User: The target is the ribosomal silencing factor RsfS, from an unclassified Planctomycetota bacterium: MTPRQLALLAAEVCDEKKAKEIIVLDVRKITTISDYFIVCSTTNERQARAIAEGMRMRMKELGRREMGVEGIEDARWVLQDFGDIVLHIFHESQREFYDIEGLWADAKQVRWKKASKKS

The starting binder is a nanobody, numbered sequentially along its chain: QVQLVESGGGLVQAGGSLRLSCAASGSTSGINSMGWYRQAPGKQRELVAAINRYGRTKYADSVKGRFTLSRDNAKNTVYLQMNSLKPEDTAVYYCNVKSYVFYWGQGTQVTVSS

The predicted pose of the binder on its target:
């Protein structure tokens, strides 16, 4: 599974958990840390934990290791690092404070919603 | 890579003041926010204060009105002015920088005696 395919899977996990404002960013020309960032917003800590756990389980099924997780305790900005991709989960009240779209405005957005029709 | 240098901790009597400092160096162009977390023995690490790249700040309810976070953008340095300190403020204080990943300082002990 390519890094791009992993990013689309992460967006699907966020969508299944009812996250809002889901975007996929191609950061390969911006940083060497990862290939893609997936960003979403949540309304509560339980939702953020459900997304992070769901993503960990999906990656484990693919034989991929979670390399790190930050911020899960208060769920304001959760960073879940899988190497090729990084999942960013924001409480909706914090999304504007950090202004991730502005910070990474030079990154190309990747369309992901057409994959959600597959069942 | 971001490197963090913290200073300013120590022992102080209740009602006293301390000023913490954290300087970031290295690959600082991607820094989104800087701030401070703290961890008391037996407790989870909690946010104390953060400042975003636009200079807007936020504080934990327990420190609002007593602590002031400021940033010198030219030096990539944040300062935490801690006034009216209480024994409950006793903790290890960690500088935190959020960029493409999170970076943490080594921690500095703050002890507030009654």

Where does it sit?

Reply: It covers a patch of the target that includes helical Phe97, Tyr98, Leu103 and Trp104, strand residues Glu70, Trp77 and Leu79, and loop residues Ile33, Arg76 and Asp99. All structures and binding outcomes here are computed predictions, not experimental measurements.

User: What happens when the binder's CDR2 takes alanine 50 to leucine and asparagine 52 to isoleucine?

Reply: Both original residues rest against target Phe97, and Asn52 also hydrogen-bonds to its backbone. Predicted affinity falls sharply, with no reliable binding arrangement. Isoleucine cannot make that bond and leucine may crowd the ring, but their effects cannot be separated.

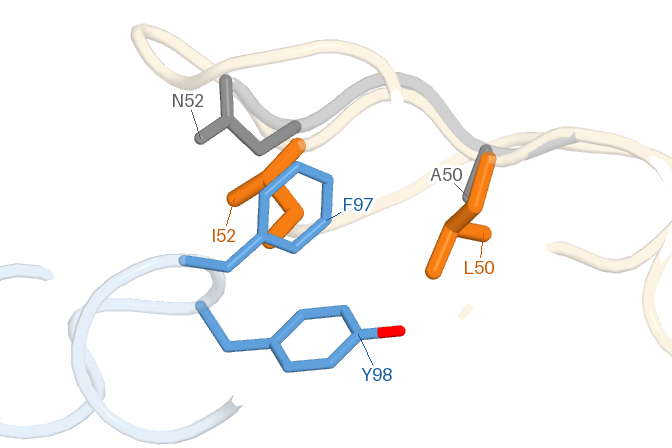
Binder mutations to Leu50 and Ile52, overlaid on the parent pose near target Phe97 and Tyr98, with old side chains gray, new ones orange and target residues blue. Each close-up shows one of several predicted models, with close polar atoms joined by dashes; the discussion ignores those that don't recur across predictions.

User: How about arginine 56 to tyrosine with phenylalanine 102 to aspartate?

Reply: Binder Arg56 lies against target Phe97, while Phe102 in CDR3 meets target Glu70, Trp77 and Leu79. Predicted affinity falls steeply, and the placement becomes uncertain. Aspartate would put a negative charge beside Glu70 and greasy side chains, a plausible cause, though Tyr56 may contribute.

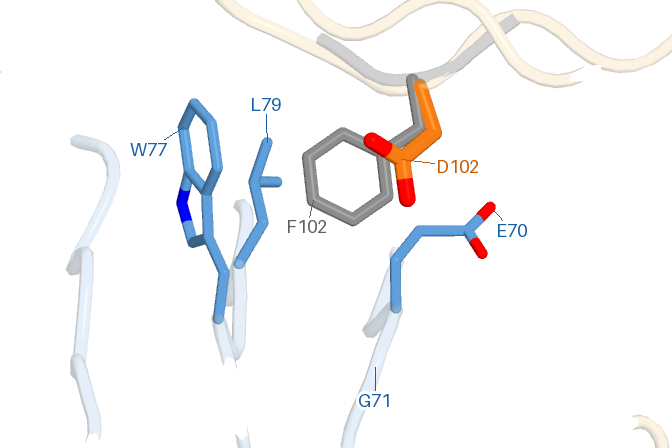
The mutation to binder Asp102, overlaid on the parent pose by target Glu70, Trp77 and Leu79.

User: And glycine 30 to aspartate with tyrosine 100 to methionine?

Reply: Binder Gly30 in CDR1 only grazes target Leu103; Tyr100 in CDR3 contacts target Ile30, Thr31, Ile33, Phe37 and Trp104. Predicted affinity holds about level, so the parent sequence stays. Asp30 remains peripheral, and Met100 keeps all those partners but Ile30, suggesting a flexible hydrophobic chain can replace the ring. Binder Lys58 also no longer sits close to target Arg76.

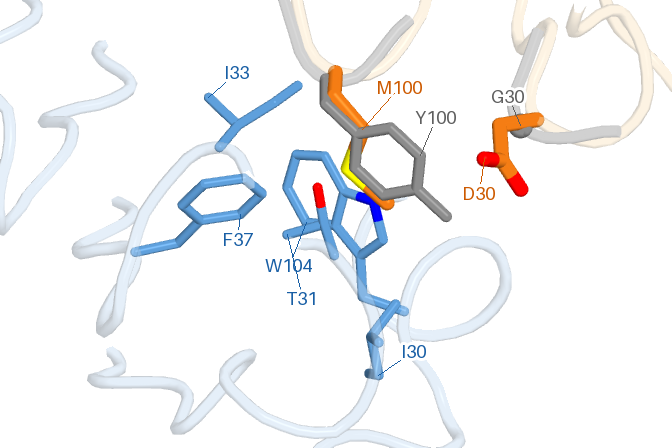
Binder mutations to Asp30 and Met100, with target Ile30, Thr31, Ile33, Phe37 and Trp104.

User: What about asparagine 52 to valine and arginine 53 to asparagine?

Reply: Beside Asn52's bond to target Phe97, binder Arg53 forms a salt bridge with target Asp99, bonds to the Tyr98 and Asp99 backbone, and touches Leu103. The round brings a large fall in predicted affinity. No dependable pose emerges, perhaps because a backbone bond and the charge pair are removed together.

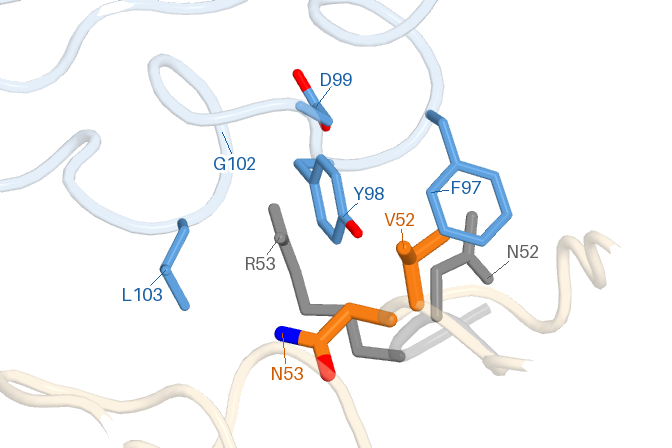
Binder mutations to Val52 and Asn53, overlaid on the parent pose near target Phe97, Tyr98 and Asp99.

User: What does lysine 98 to arginine do alone?

Reply: Binder Lys98 in CDR3 lies against target Trp77 and Tyr98. Predicted affinity falls, and the pose is unresolved. The charge is unchanged, so arginine's broader tip may fit those rings less well.

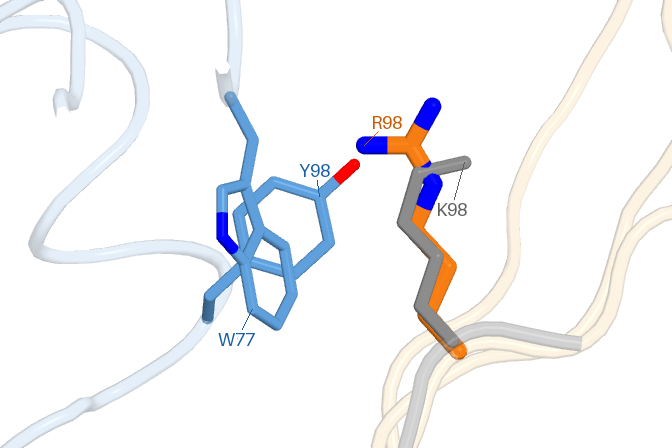
The mutation to binder Arg98, beside target Trp77 and Tyr98.

User: And tyrosine 100 to glycine with phenylalanine 102 to isoleucine?

Reply: These binder rings cover the target's Ile33 and Trp104 patch and its Trp77 and Leu79 patch, respectively. Predicted affinity falls a long way, leaving no trustworthy pose. Lost packing is the likely reason, although this round cannot apportion it.

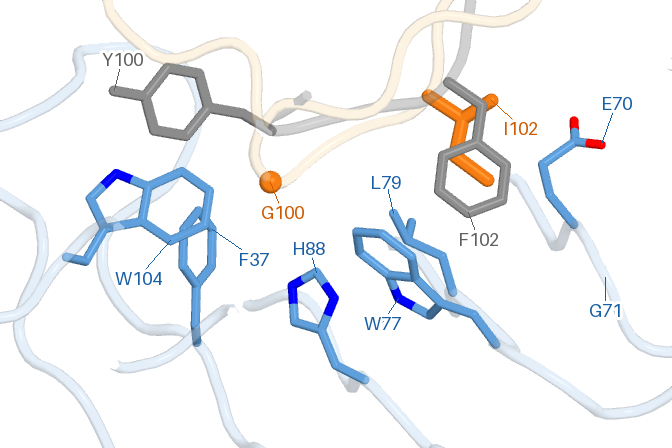
Binder mutations to Gly100 and Ile102, with target Phe37, Trp77, Leu79 and Trp104.

User: What follows from asparagine 32 to glycine and tyrosine 54 to tryptophan?

Reply: Binder Asn32 in CDR1 touches target Trp77 and Leu103 and bonds to the Tyr98 backbone. Binder Tyr54 in CDR2 leans on target Asp99 and hydrogen-bonds to it. Predicted affinity falls, with the docking unclear. Glycine gives up Asn32's side chain and tryptophan adds bulk; either could be responsible.

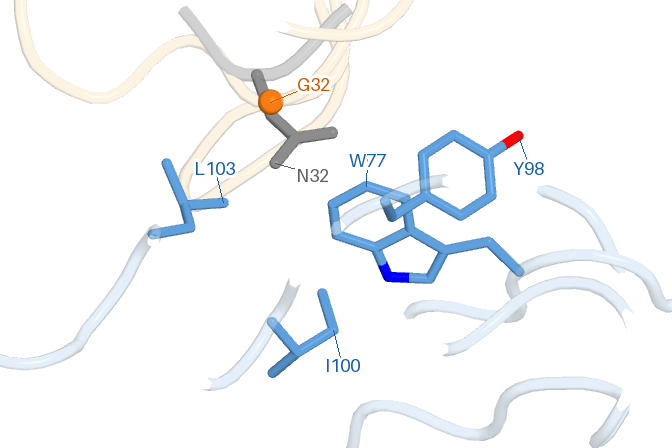
The mutation to binder Gly32, near target Trp77, Tyr98 and Leu103.

User: What about asparagine 52 to arginine by itself?

Reply: Binder Asn52 is the backbone partner of target Phe97. This one mutation makes predicted affinity fall sharply, and no convincing pose remains. A long, charged chain probably cannot reproduce the small amide's close fit.

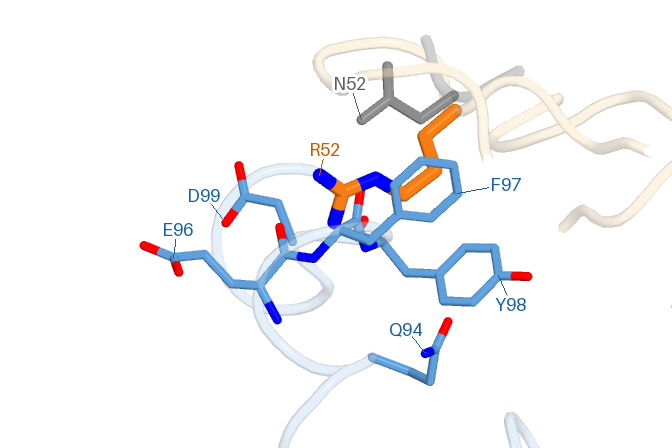
The mutation to binder Arg52, overlaid on the parent pose near target Gln94, Phe97 and Asp99.

User: And lysine 98 to phenylalanine with serine 99 to aspartate?

Reply: Binder Lys98 contacts target Trp77 and Tyr98, while Ser99 just brushes target Trp77 and Trp104. Predicted affinity falls, without a settled pose. Like arginine, phenylalanine may be too broad here, but the new negative charge near aromatic rings could also be costly.

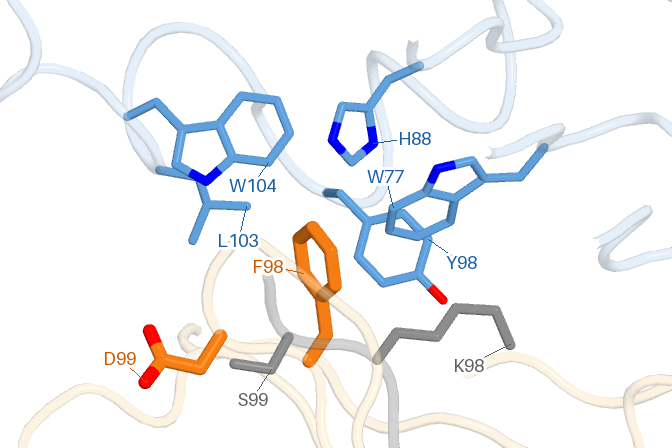
Binder mutations to Phe98 and Asp99, with target Trp77, Tyr98 and Trp104.

User: How does phenylalanine 102 to isoleucine fare alone?

Reply: The binder's ring sits against target Glu70, Trp77 and Leu79. Predicted affinity falls steeply, and the binder has no clear placement. Hydrophobicity alone seems insufficient: the flat ring probably matters. This mutation could account for the earlier loss alongside Gly100.

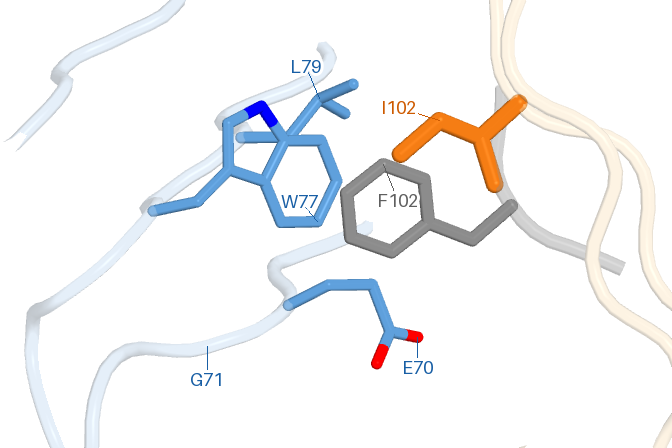
The mutation to binder Ile102, beside target Glu70, Trp77 and Leu79.

User: What about serine 33 to threonine with tyrosine 100 to arginine?

Reply: Binder Ser33 in CDR1 touches target Tyr98, and Tyr100 covers the patch around target Ile33. For this pair, predicted affinity falls and the pose is doubtful. Threonine's extra methyl might crowd Tyr98, but neither mutation is isolated.

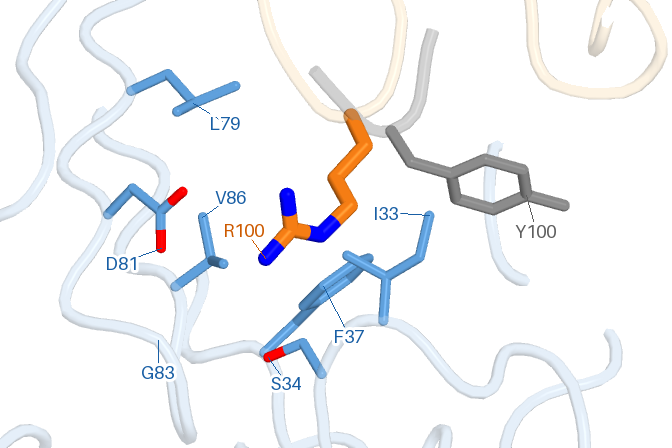
The mutation to binder Arg100, with target Ile33, Phe37 and Leu79.

User: And asparagine 52 to threonine with phenylalanine 102 to asparagine?

Reply: The original binder residues engage target Phe97 and the Trp77 patch, respectively. A large fall in predicted affinity follows, with no reliable pose. Threonine may not reach the backbone as asparagine does, and Asn102 lacks the ring.

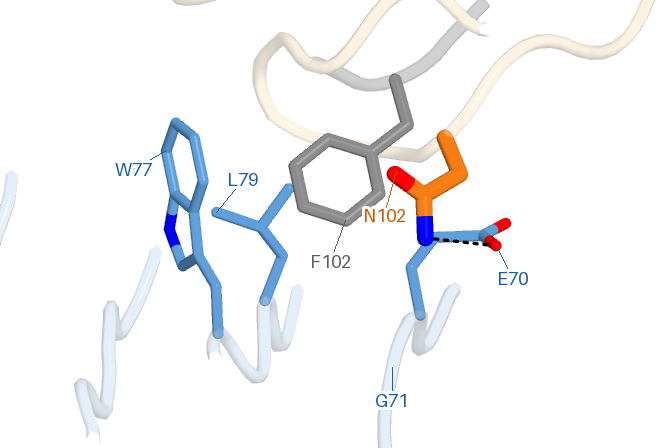
The mutation to binder Asn102, near target Glu70, Trp77 and Leu79.

User: What does lysine 58 to glutamate do?

Reply: Binder Lys58 in CDR2 bonds to target Gln94 and touches Phe97, close to the likewise positive Arg76. Predicted affinity rises, and this becomes the parent sequence. Glu58 keeps the Gln94 and Phe97 contacts and forms a salt bridge with Arg76. Turning repulsion into attraction probably explains the gain, despite binder Asn32 losing its backbone bond to target Tyr98.

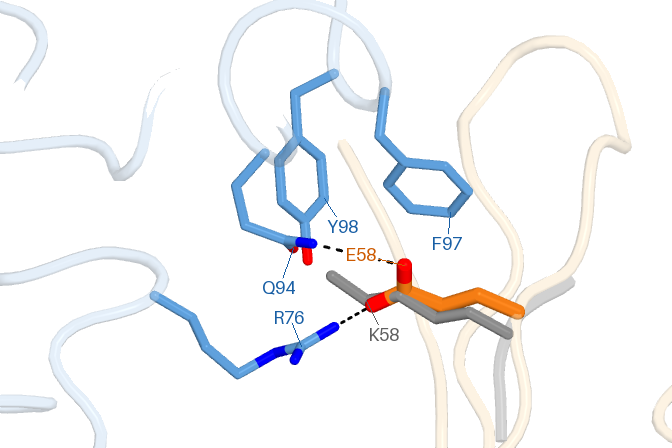
The mutation to binder Glu58, with target Arg76, Gln94 and Phe97.

User: On that parent, what about tyrosine 54 to phenylalanine and tyrosine 100 to histidine?

Reply: Binder Tyr54 bonds to target Asp99, and Tyr100 now touches target Thr31, Ile33, Phe37 and Trp104. Predicted affinity is essentially unchanged, so neither mutation is kept. Phe54 still rests on Asp99 without the hydrogen bond, His100 retains only Ile33, and binder Asn32 regains its backbone bond. The lost contacts seem dispensable, or are offset by that recovery.

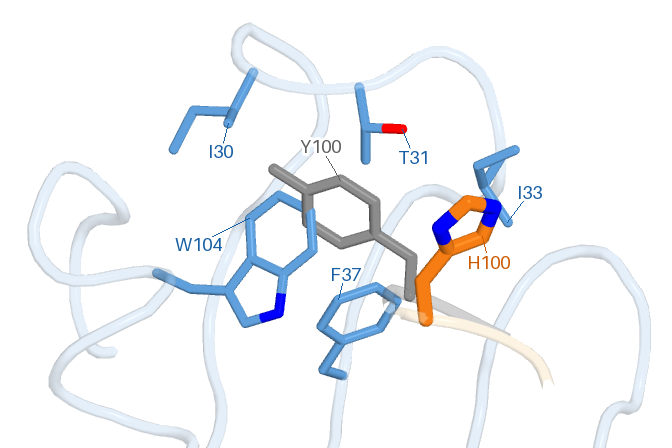
The mutation to binder His100, with target Thr31, Ile33, Phe37 and Trp104.

User: And isoleucine 51 to tryptophan with tyrosine 100 to tryptophan?

Reply: Binder Ile51 in CDR2 scarcely meets target Phe97, while Tyr100 lies on the Ile33 patch. Predicted affinity falls heavily, and no firm pose is found. Position 51 usually points into a nanobody's core, so tryptophan might distort CDR2, though Trp100 could also be too bulky.

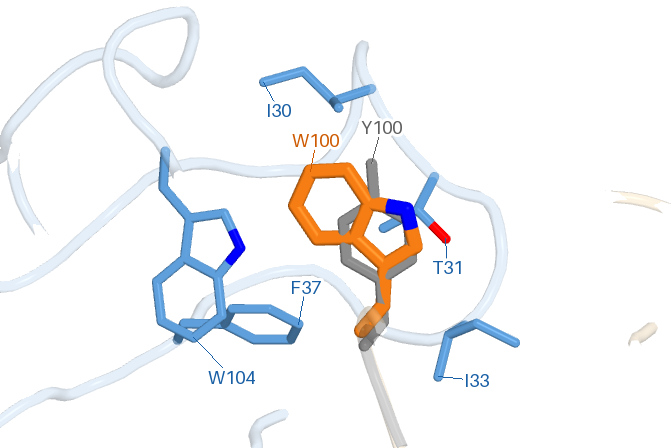
The mutation to binder Trp100, near target Ile33, Phe37 and Trp104.

User: What about alanine 50 to serine and tyrosine 54 to glutamate?

Reply: Binder Ala50 touches target Phe97, and Tyr54 contacts target Asp99. Predicted affinity falls sharply, with the arrangement uncertain. Glu54 would face a like charge and Ser50 brings a polar group to a hydrophobic ring; both may cost something.

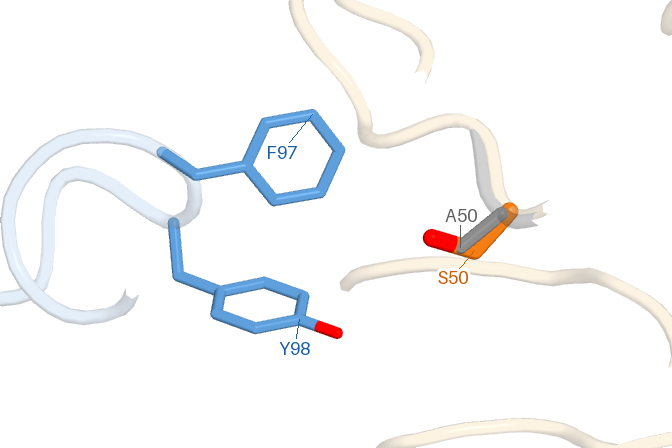
The mutation to binder Ser50, overlaid on the parent pose by target Phe97 and Tyr98.

User: And glycine 30 to tyrosine with tyrosine 100 to arginine?

Reply: Binder Gly30 has no consistent contact in this parent, while Tyr100 touches target Thr31, Ile33, Phe37 and Trp104. Predicted affinity rises substantially, and both mutations join Glu58 in the parent sequence. Tyr30 reaches target Ile30, Leu103 and Trp104, and Arg100 keeps Ile33 and Trp104. Binder Asn32 regains its backbone bond, and Arg53 gains one to target Gly102.

The new ring plausibly covers hydrophobic surface that glycine leaves bare. Still, neither mutation appears alone, and Arg100 also features in the loss with Thr33, so the credit belongs to the pair.

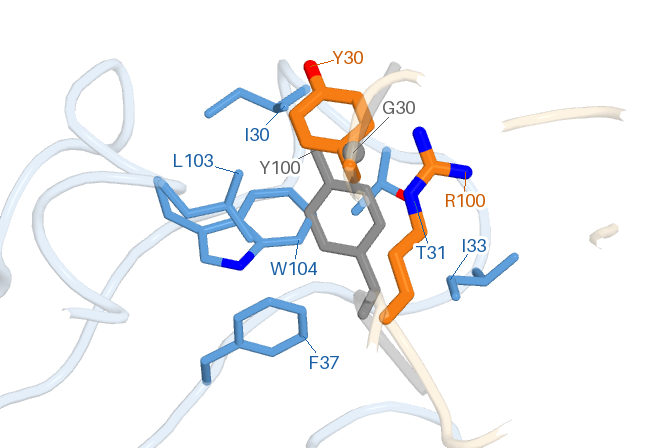
Binder mutations to Tyr30 and Arg100, with target Ile30, Ile33, Leu103 and Trp104.

User: What does tyrosine 54 to leucine do?

Reply: Binder Tyr54 still lies against target Asp99 and bonds to it. Predicted affinity falls, so tyrosine stays. Leu54 makes no lasting contact, and binder Arg53 loses its bond to target Gly102. Given the level result with Phe54, the ring may matter more than its hydroxyl.

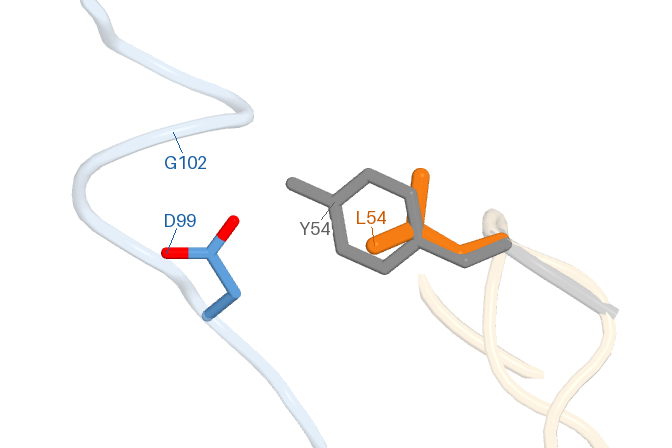
The mutation to binder Leu54, near target Asp99 and Gly102.

User: Which design comes out best overall?

Reply: The one combining glycine 30 to tyrosine, lysine 58 to glutamate and tyrosine 100 to arginine. Its predicted affinity is far above the starting design's, though confidence in the modelled interface is only moderate.

Its sequence is: QVQLVESGGGLVQAGGSLRLSCAASGSTSYINSMGWYRQAPGKQRELVAAINRYGRTEYADSVKGRFTLSRDNAKNTVYLQMNSLKPEDTAVYYCNVKSRVFYWGQGTQVTVSS

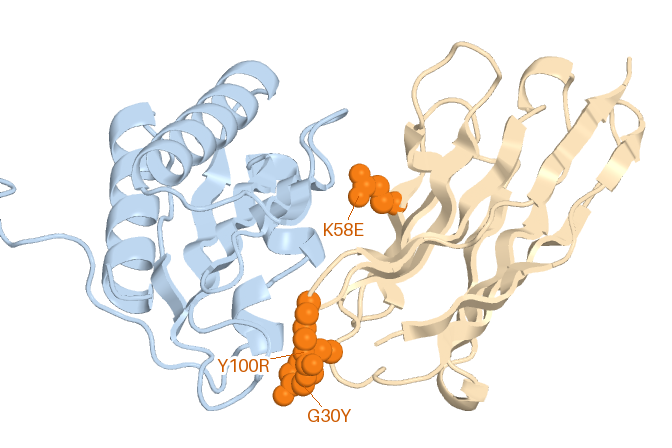
The final complex, with the target pale blue, the binder pale orange and the side chains changed from the start as orange spheres.

User: So what does this target want from a binder?

Reply: The predictions favor the small amide of binder Asn52 at target Phe97, the ring of Phe102 against target Trp77 and Leu79, and slender Lys98 by target Trp77 and Tyr98. They also favor Glu58 opposite target Arg76, and a six-membered aromatic ring at binder position 54 by target Asp99. Tyr30 paired with Arg100 suits the hydrophobic patch around target Trp104, although position 100 also tolerates methionine or histidine in the pairs tried.

Binder Asn32, Ser33, Ala50 and Arg53 look worth keeping, but they change only in pairs, so that evidence is weaker. The predictions argue against replacing binder Asn52 or Phe102, broadening Lys98, crowding target Phe97, or setting like charges against target Arg76, Glu70 or Asp99.